# Designing a minibinder for a leucine-rich repeat protein

The surface our binder covers is a stretch of β-strands and adjoining loops on a leucine-rich repeat domain-containing protein from Chitinophagaceae. Aromatic side chains dominate it, interspersed with aliphatic and charged ones.

Target sequence: MSSSLQHWWRQLEPQWQQAFSITAFQHTNEPTPDELAQLYATPALRFAGPSAPYPNMNFELTNLSGVEALQNLETLVVIFQKIETVKEVSRLKSLKHLFLYSNQVNSLNGIEALTALEMLYVQDNQISSFQQVEKLINLRELYINGNKIENLNGLTEEHAEKLQMFFCKPNDLLKQKEMLRVERELGIRCRSI

Starting binder, 63 residues: SMLEKRARELIVMIEELAEEADKLKREKDWPQFYKVLALYDMAVKALERTLNEIERRKRNGES

The binder makes contact through its second helix. All structures and outcomes here come from computer prediction, not measurement. Each design adds mutations to the best binder so far, called the reference, and is compared with it. Mutated residues always belong to the binder, and the partners they touch to the target.

## 1. Lys35→Arg/Leu39→His/Ala43→Ile

Lys35 lies against the target's Met119 and forms a salt bridge with Glu141. Leu39 rests on Tyr143, and Ala43 grazes Ile193. In this variant, the predicted interaction with the target is strengthened, and it becomes the reference.

The binder shifts, its Pro31 moving from the target's His97 to Pro43, Ala44 and Thr75. Arg35 gives up the salt bridge and lies on His97, Phe99 and Met119, perhaps because its flat guanidinium group suits aromatic rings. His39 only brushes the target, and Ile43 has no lasting partner. No single mutation can take the credit.

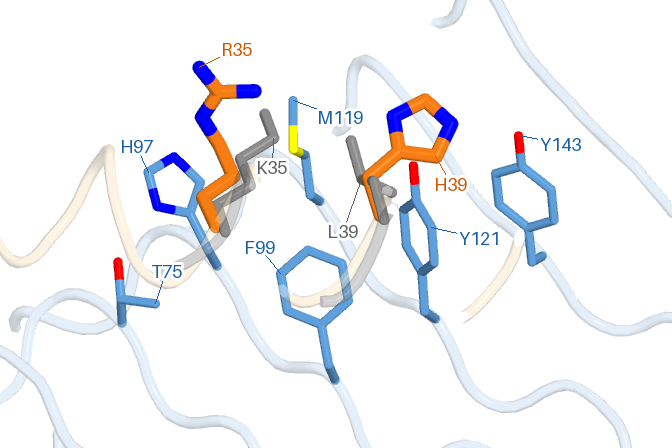
Lys35→Arg and Leu39→His near the target's His97, Phe99, Met119 and Tyr143, with old side chains gray (overlaid on the new pose), new ones orange and target residues blue. These views use one predicted model apiece and draw its polar contacts as dashes; only those that persist from model to model count as bonds in the text.

## 2. Lys25→His

Lys25, in the first helix, makes no consistent contact. The variant's engagement with the target likely remains steady, and the reference stands. His25 has no partner either, which probably explains the tolerance.

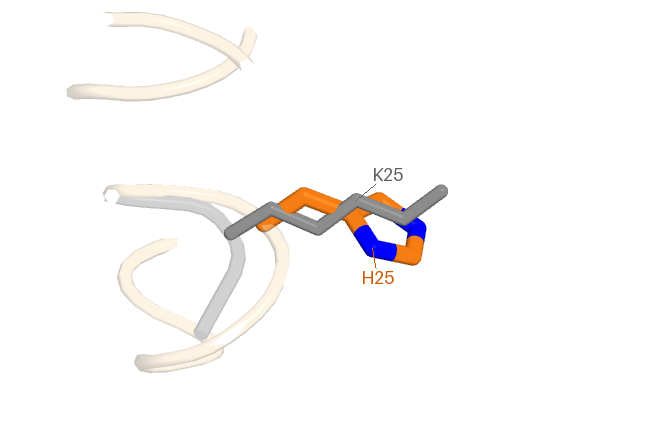
Lys25→His, with no target residue near enough to show.

## 3. Asp41→Glu

Asp41 forms a salt bridge with the target's Arg46 and touches Pro53 and Ile79. The mutation seems to diminish predicted affinity and is dropped.

Glu41 keeps Pro53 and hydrogen-bonds to Tyr101, but the binder shifts and the salt bridge disappears. The charge is the same, so the extra methylene probably misplaces the carboxylate.

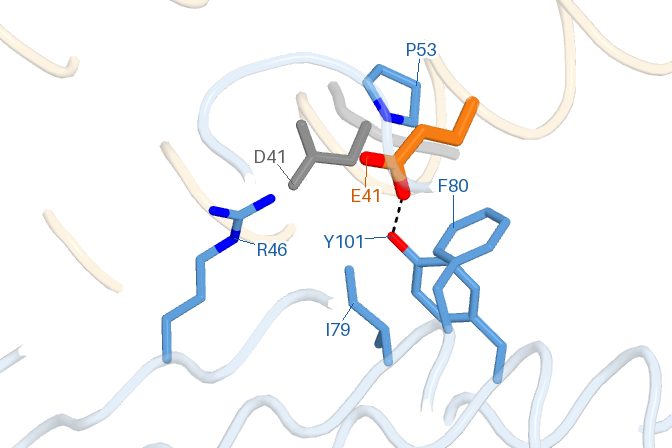
Asp41→Glu beside the target's Arg46, Pro53, Ile79 and Tyr101.

## 4. Lys45→Arg

Lys45 hydrogen-bonds to the backbone of the target's Ser51 and lies along Pro53 and Phe80. With arginine, the modelled interaction is weakened, so lysine stays.

Arg45 merely skims Phe80. Its broad tip may fit poorly where lysine's compact amine reaches the loop backbone.

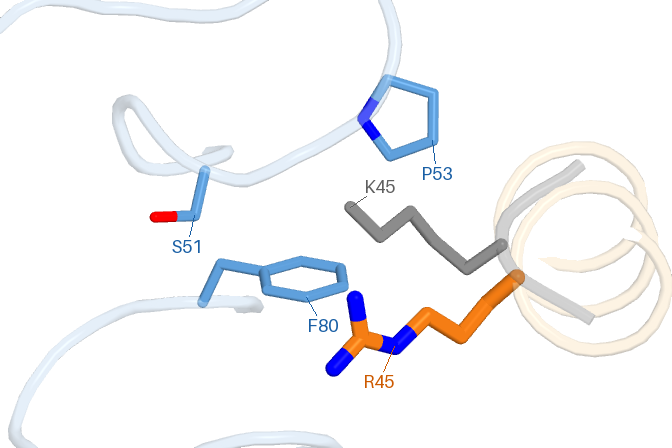
Lys45→Arg beside the target's Ser51, Pro53 and Phe80.

## 5. Pro31→Gly/Met42→His/Val44→Asn

Pro31 sits against the target's Pro43, Ala44 and Glu74, with a backbone hydrogen bond to Thr75. Met42 nestles among Tyr101, Tyr121, Tyr143 and Ile193, and Val44 touches Pro53. Predicted engagement fades sharply, and the variant is discarded.

Gly31 and Asn44 hardly reach the target, while His42 retains only Ile193. Losing nonpolar surface is a plausible cause, though we cannot divide the blame.

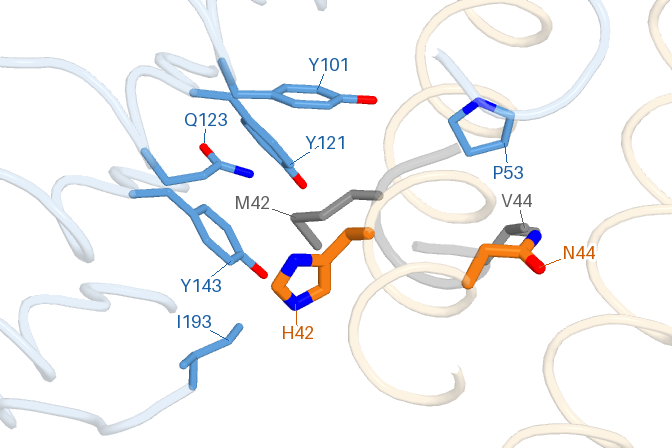
Met42→His and Val44→Asn near the target's Pro53, Tyr101, Tyr121, Tyr143 and Ile193.

## 6. Met42→Val

Now Met42 changes alone. Besides filling its tyrosine-lined site, it makes a backbone hydrogen bond to the target's Tyr101. Valine seems to lower predicted affinity, so methionine is retained.

Val42 still touches Tyr121, Tyr143 and Ile193 but loses Tyr101 entirely. A short, branched side chain probably cannot follow this surface as flexible methionine does.

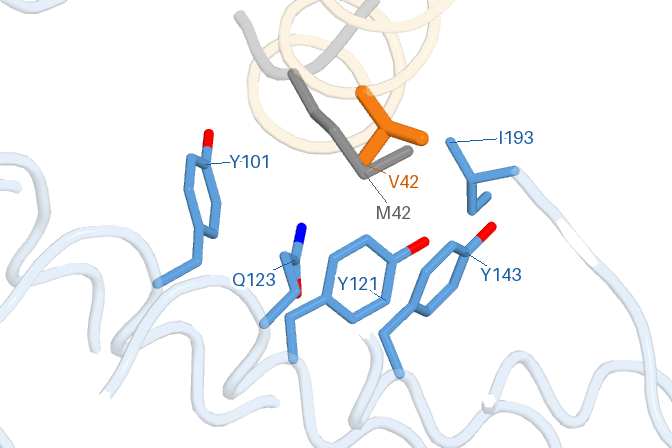
Met42→Val among the target's Tyr101, Tyr121, Tyr143 and Ile193.

## 7. Glu48→Lys

Glu48, on the second helix, has no regular partner on the target. In this variant, the computed interaction is weakened, and the reference is unchanged.

Lys48 has no partner either, yet the binder moves and its Pro31 leaves the target's Pro43 and Ala44. Local contacts do not explain the result.

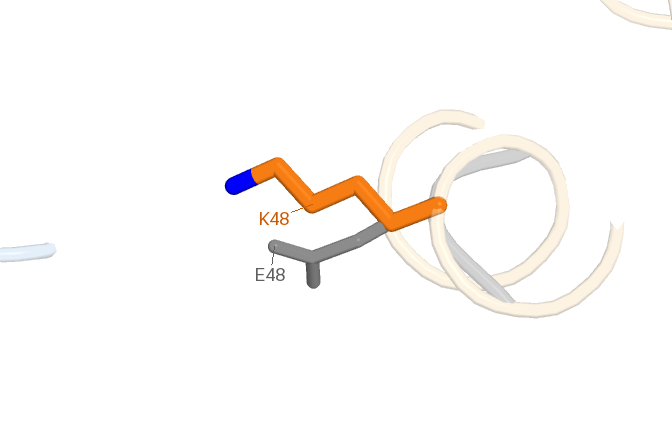
Glu48→Lys, with the old binder overlaid on the new pose and no target residue close enough to draw.

## 8. Leu37→Phe

Leu37 leans on the target's Arg46. The variant's predicted engagement falls steeply, and it is set aside.

Phe37 meets Pro53 and Tyr54 instead, and the binder is displaced. The rigid ring may be too bulky for leucine's place.

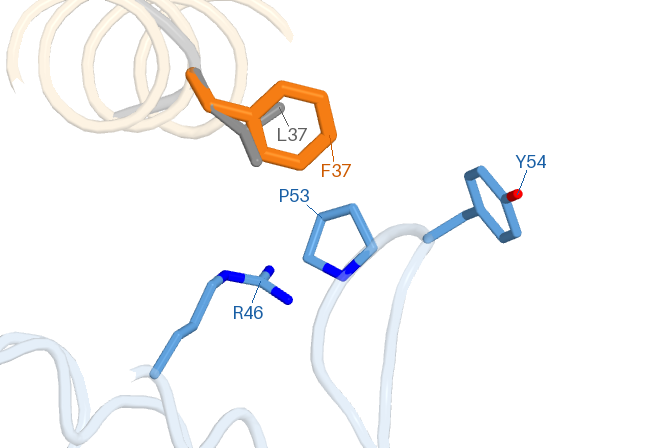
Leu37→Phe near the target's Arg46, Pro53 and Tyr54, with the old binder overlaid on the new pose.

## 9. Pro31→Phe/Leu37→Trp/Ala38→Leu

Pro31 adjoins the target's Pro43 and Ala44, and Leu37 touches Arg46. Ala38 sits on Val77 and Phe99, its backbone hydrogen-bonded to Tyr101. Together, the mutations seem to reduce modelled affinity, and none is kept.

In a shifted pose, Phe31 reaches Thr75, His97 and Phe99; Trp37 reaches Pro53, Phe80 and Tyr101; and Leu38 meets Phe99, Tyr101 and Tyr121. Larger side chains find partners, but their combined bulk may prevent the helix from seating well.

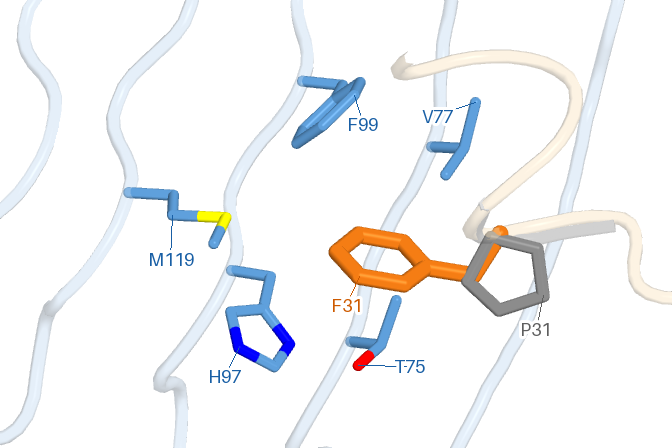
Pro31→Phe near the target's Thr75, His97 and Phe99, with the old binder overlaid on the new pose.

## 10. Tyr34→Phe

Tyr34 lies over the target's Ala44, Leu45 and Arg46. With phenylalanine, the predicted interaction is weakened, so tyrosine stays.

Phe34 keeps the same partners. The hydroxyl appears to matter, but the contacts do not reveal why.

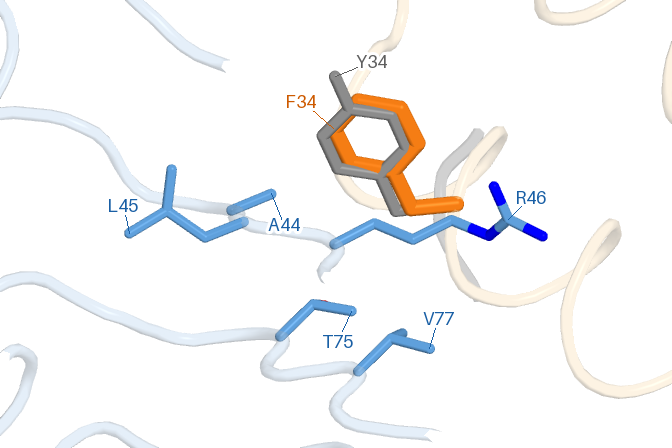
Tyr34→Phe beside the target's Ala44, Leu45 and Arg46.

## 11. Ala38→Arg

Ala38 holds its methyl group against the target's Val77 and Phe99. Engagement likely fades severely in the modelled variant, which is discarded.

The binder can no longer be placed reliably. A long, charged side chain probably finds no room on this close, largely nonpolar patch.

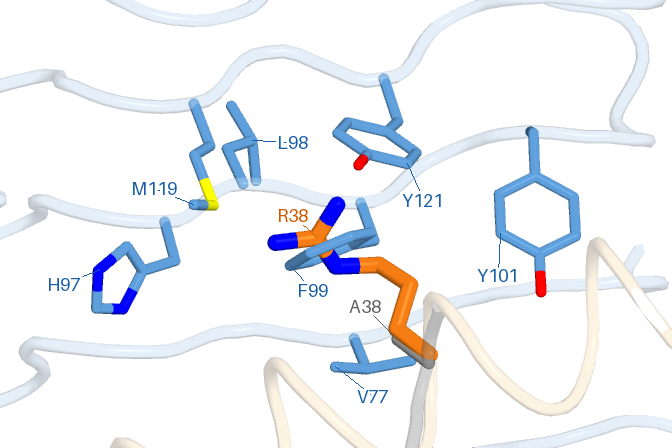
Ala38→Arg, overlaid on the earlier design's pose near the target's Val77, Phe99 and Tyr101.

## 12. Pro31→Val

Pro31, near the start of the second helix, contacts the target's Pro43, Ala44, Glu74 and Thr75. Valine seems to enhance predicted affinity, and this design becomes the reference.

The binder resettles, with Val31 on His97 and Met119 and its Tyr34 on the target's Thr75, Val77 and Phe99. Tyr34 moves similarly in several weaker designs, so that movement alone is no explanation. More likely, a compact nonpolar side chain suits the His97 and Met119 patch.

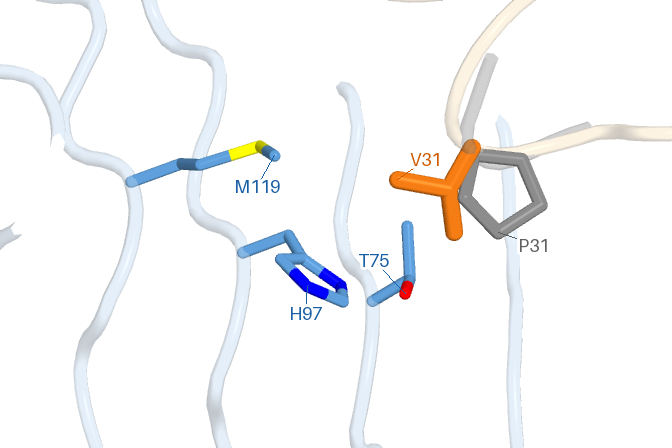
Pro31→Val near the target's Thr75, His97 and Met119, with the old binder overlaid on the new pose.

## 13. Arg6→Lys/Ala38→Ile/Asp41→Asn

In the new reference, Arg6 of the first helix hydrogen-bonds to the backbone of the target's Ile193. Ala38 touches Phe99, Tyr101 and Tyr121, while Asp41 lies on Phe80 and Tyr101, near the like-charged Asp124. In this variant, the predicted interaction is greatly weakened, and the mutations are dropped.

No dependable pose emerges. Crowding at position 38 would agree with designs 9 and 11, but either other mutation could contribute.

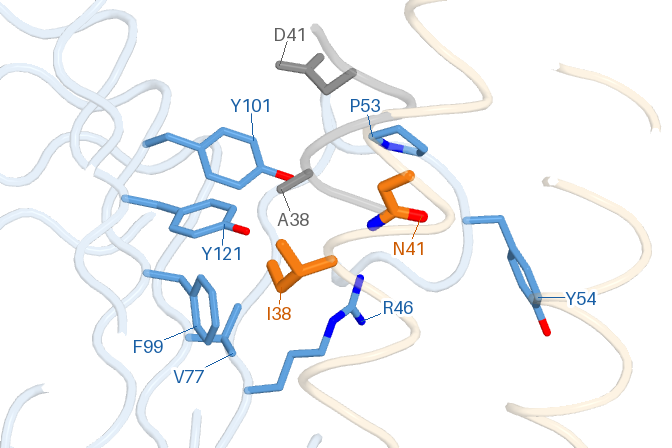
Ala38→Ile and Asp41→Asn near the target's Arg46, Phe99, Tyr101 and Tyr121.

## 14. Lys25→His

In the current pose, Lys25 just brushes the target's Tyr54. Predicted engagement holds about steady, and the reference stays. His25 makes no lasting contact, suggesting that the light touch contributes little.

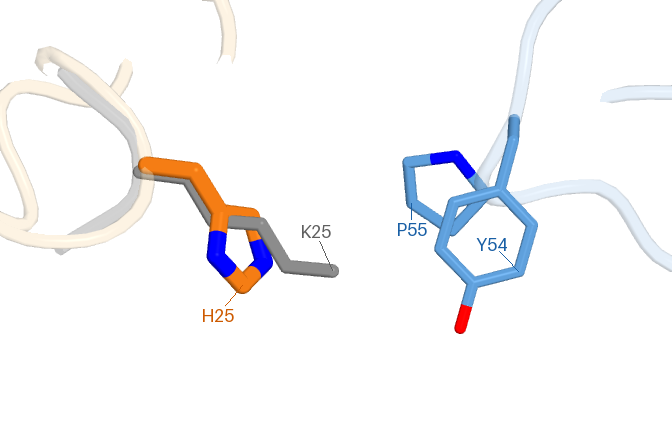
Lys25→His near the target's Tyr54 and Pro55.

## 15. Ile43→Ala

Ile43, introduced in design 1, now rests on the target's Ile193. Restoring alanine seems to enhance predicted affinity, giving a new reference.

Ala43 scarcely touches Ile193, but the binder's Met13, in the first helix, now reaches it. The smaller side chain may leave room for that contact. A mutation carried along in a successful group need not be useful itself.

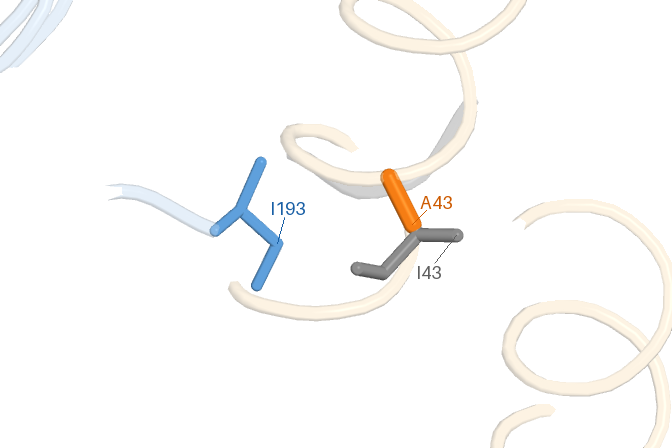
Ile43→Ala beside the target's Ile193.

## 16. Val31→Glu/His39→Met/Met42→Trp

Val31 sits on the target's His97 and Met119, His39 hydrogen-bonds to Tyr143, and Met42 contacts Gln123, Tyr143 and Ile193. In this variant, the modelled interaction is much weakened, and the reference stands.

The binder shifts. Glu31 hydrogen-bonds to Thr75 but approaches the like-charged Glu74. Met39 moves to Phe99 and Met119, losing the Tyr143 bond, while Trp42 adds Tyr101 and Tyr121. Repulsion, the lost bond and bulk could each play a part.

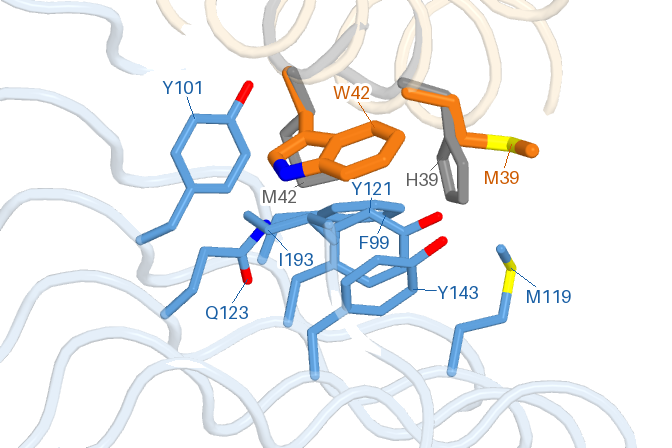
His39→Met and Met42→Trp near the target's Phe99, Met119, Tyr121 and Tyr143, with the old binder overlaid on the new pose.

## The resulting binder

Design 15 is the best overall. It carries Pro31→Val/Lys35→Arg/Leu39→His and is predicted to bind far better than the starting design, with a confidently modelled interface.

Final binder: SMLEKRARELIVMIEELAEEADKLKREKDWVQFYRVLAHYDMAVKALERTLNEIERRKRNGES

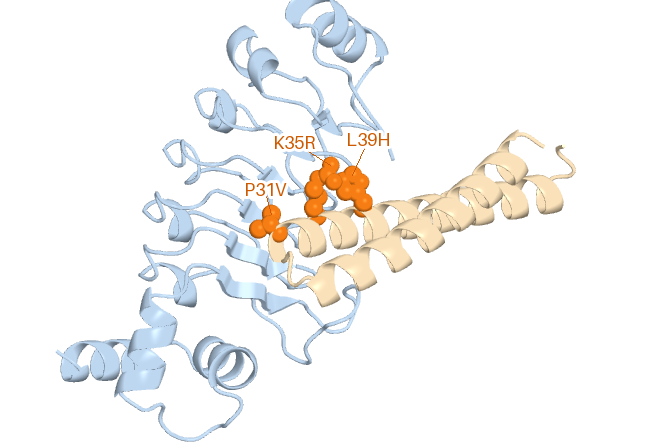
The final complex, with the target pale blue, the binder pale orange and side chains that differ from the start as orange spheres.

## What this target wants from a binder

The predictions favor a helix lying close against the aromatic strands. They prefer compact, nonpolar Val31 on the target's His97 and Met119, and Tyr34, hydroxyl included, over Arg46, Thr75, Val77 and Phe99. Position 38 does best as alanine against Tyr101 and Tyr121, and position 42 as flexible methionine against Gln123, Tyr143 and Ile193. Alanine at 43 appears to leave Ile193 accessible to the binder's Met13.

Polar contacts flank this core. In the final model, Arg35 forms a salt bridge with the target's Glu141 and His39 hydrogen-bonds to Tyr143, although neither mutation is tested alone. Lys45 pairs with Asp124 and Ser102, and Asp41 lies on Phe80 and Tyr101.

The predictions argue against extra bulk at binder positions 37 and 38, shortening Met42 and reversing the charge of Glu48. Even conservative swaps at 34, 41 and 45 cost predicted affinity in the earlier pose, whereas peripheral position 25 accepts lysine or histidine.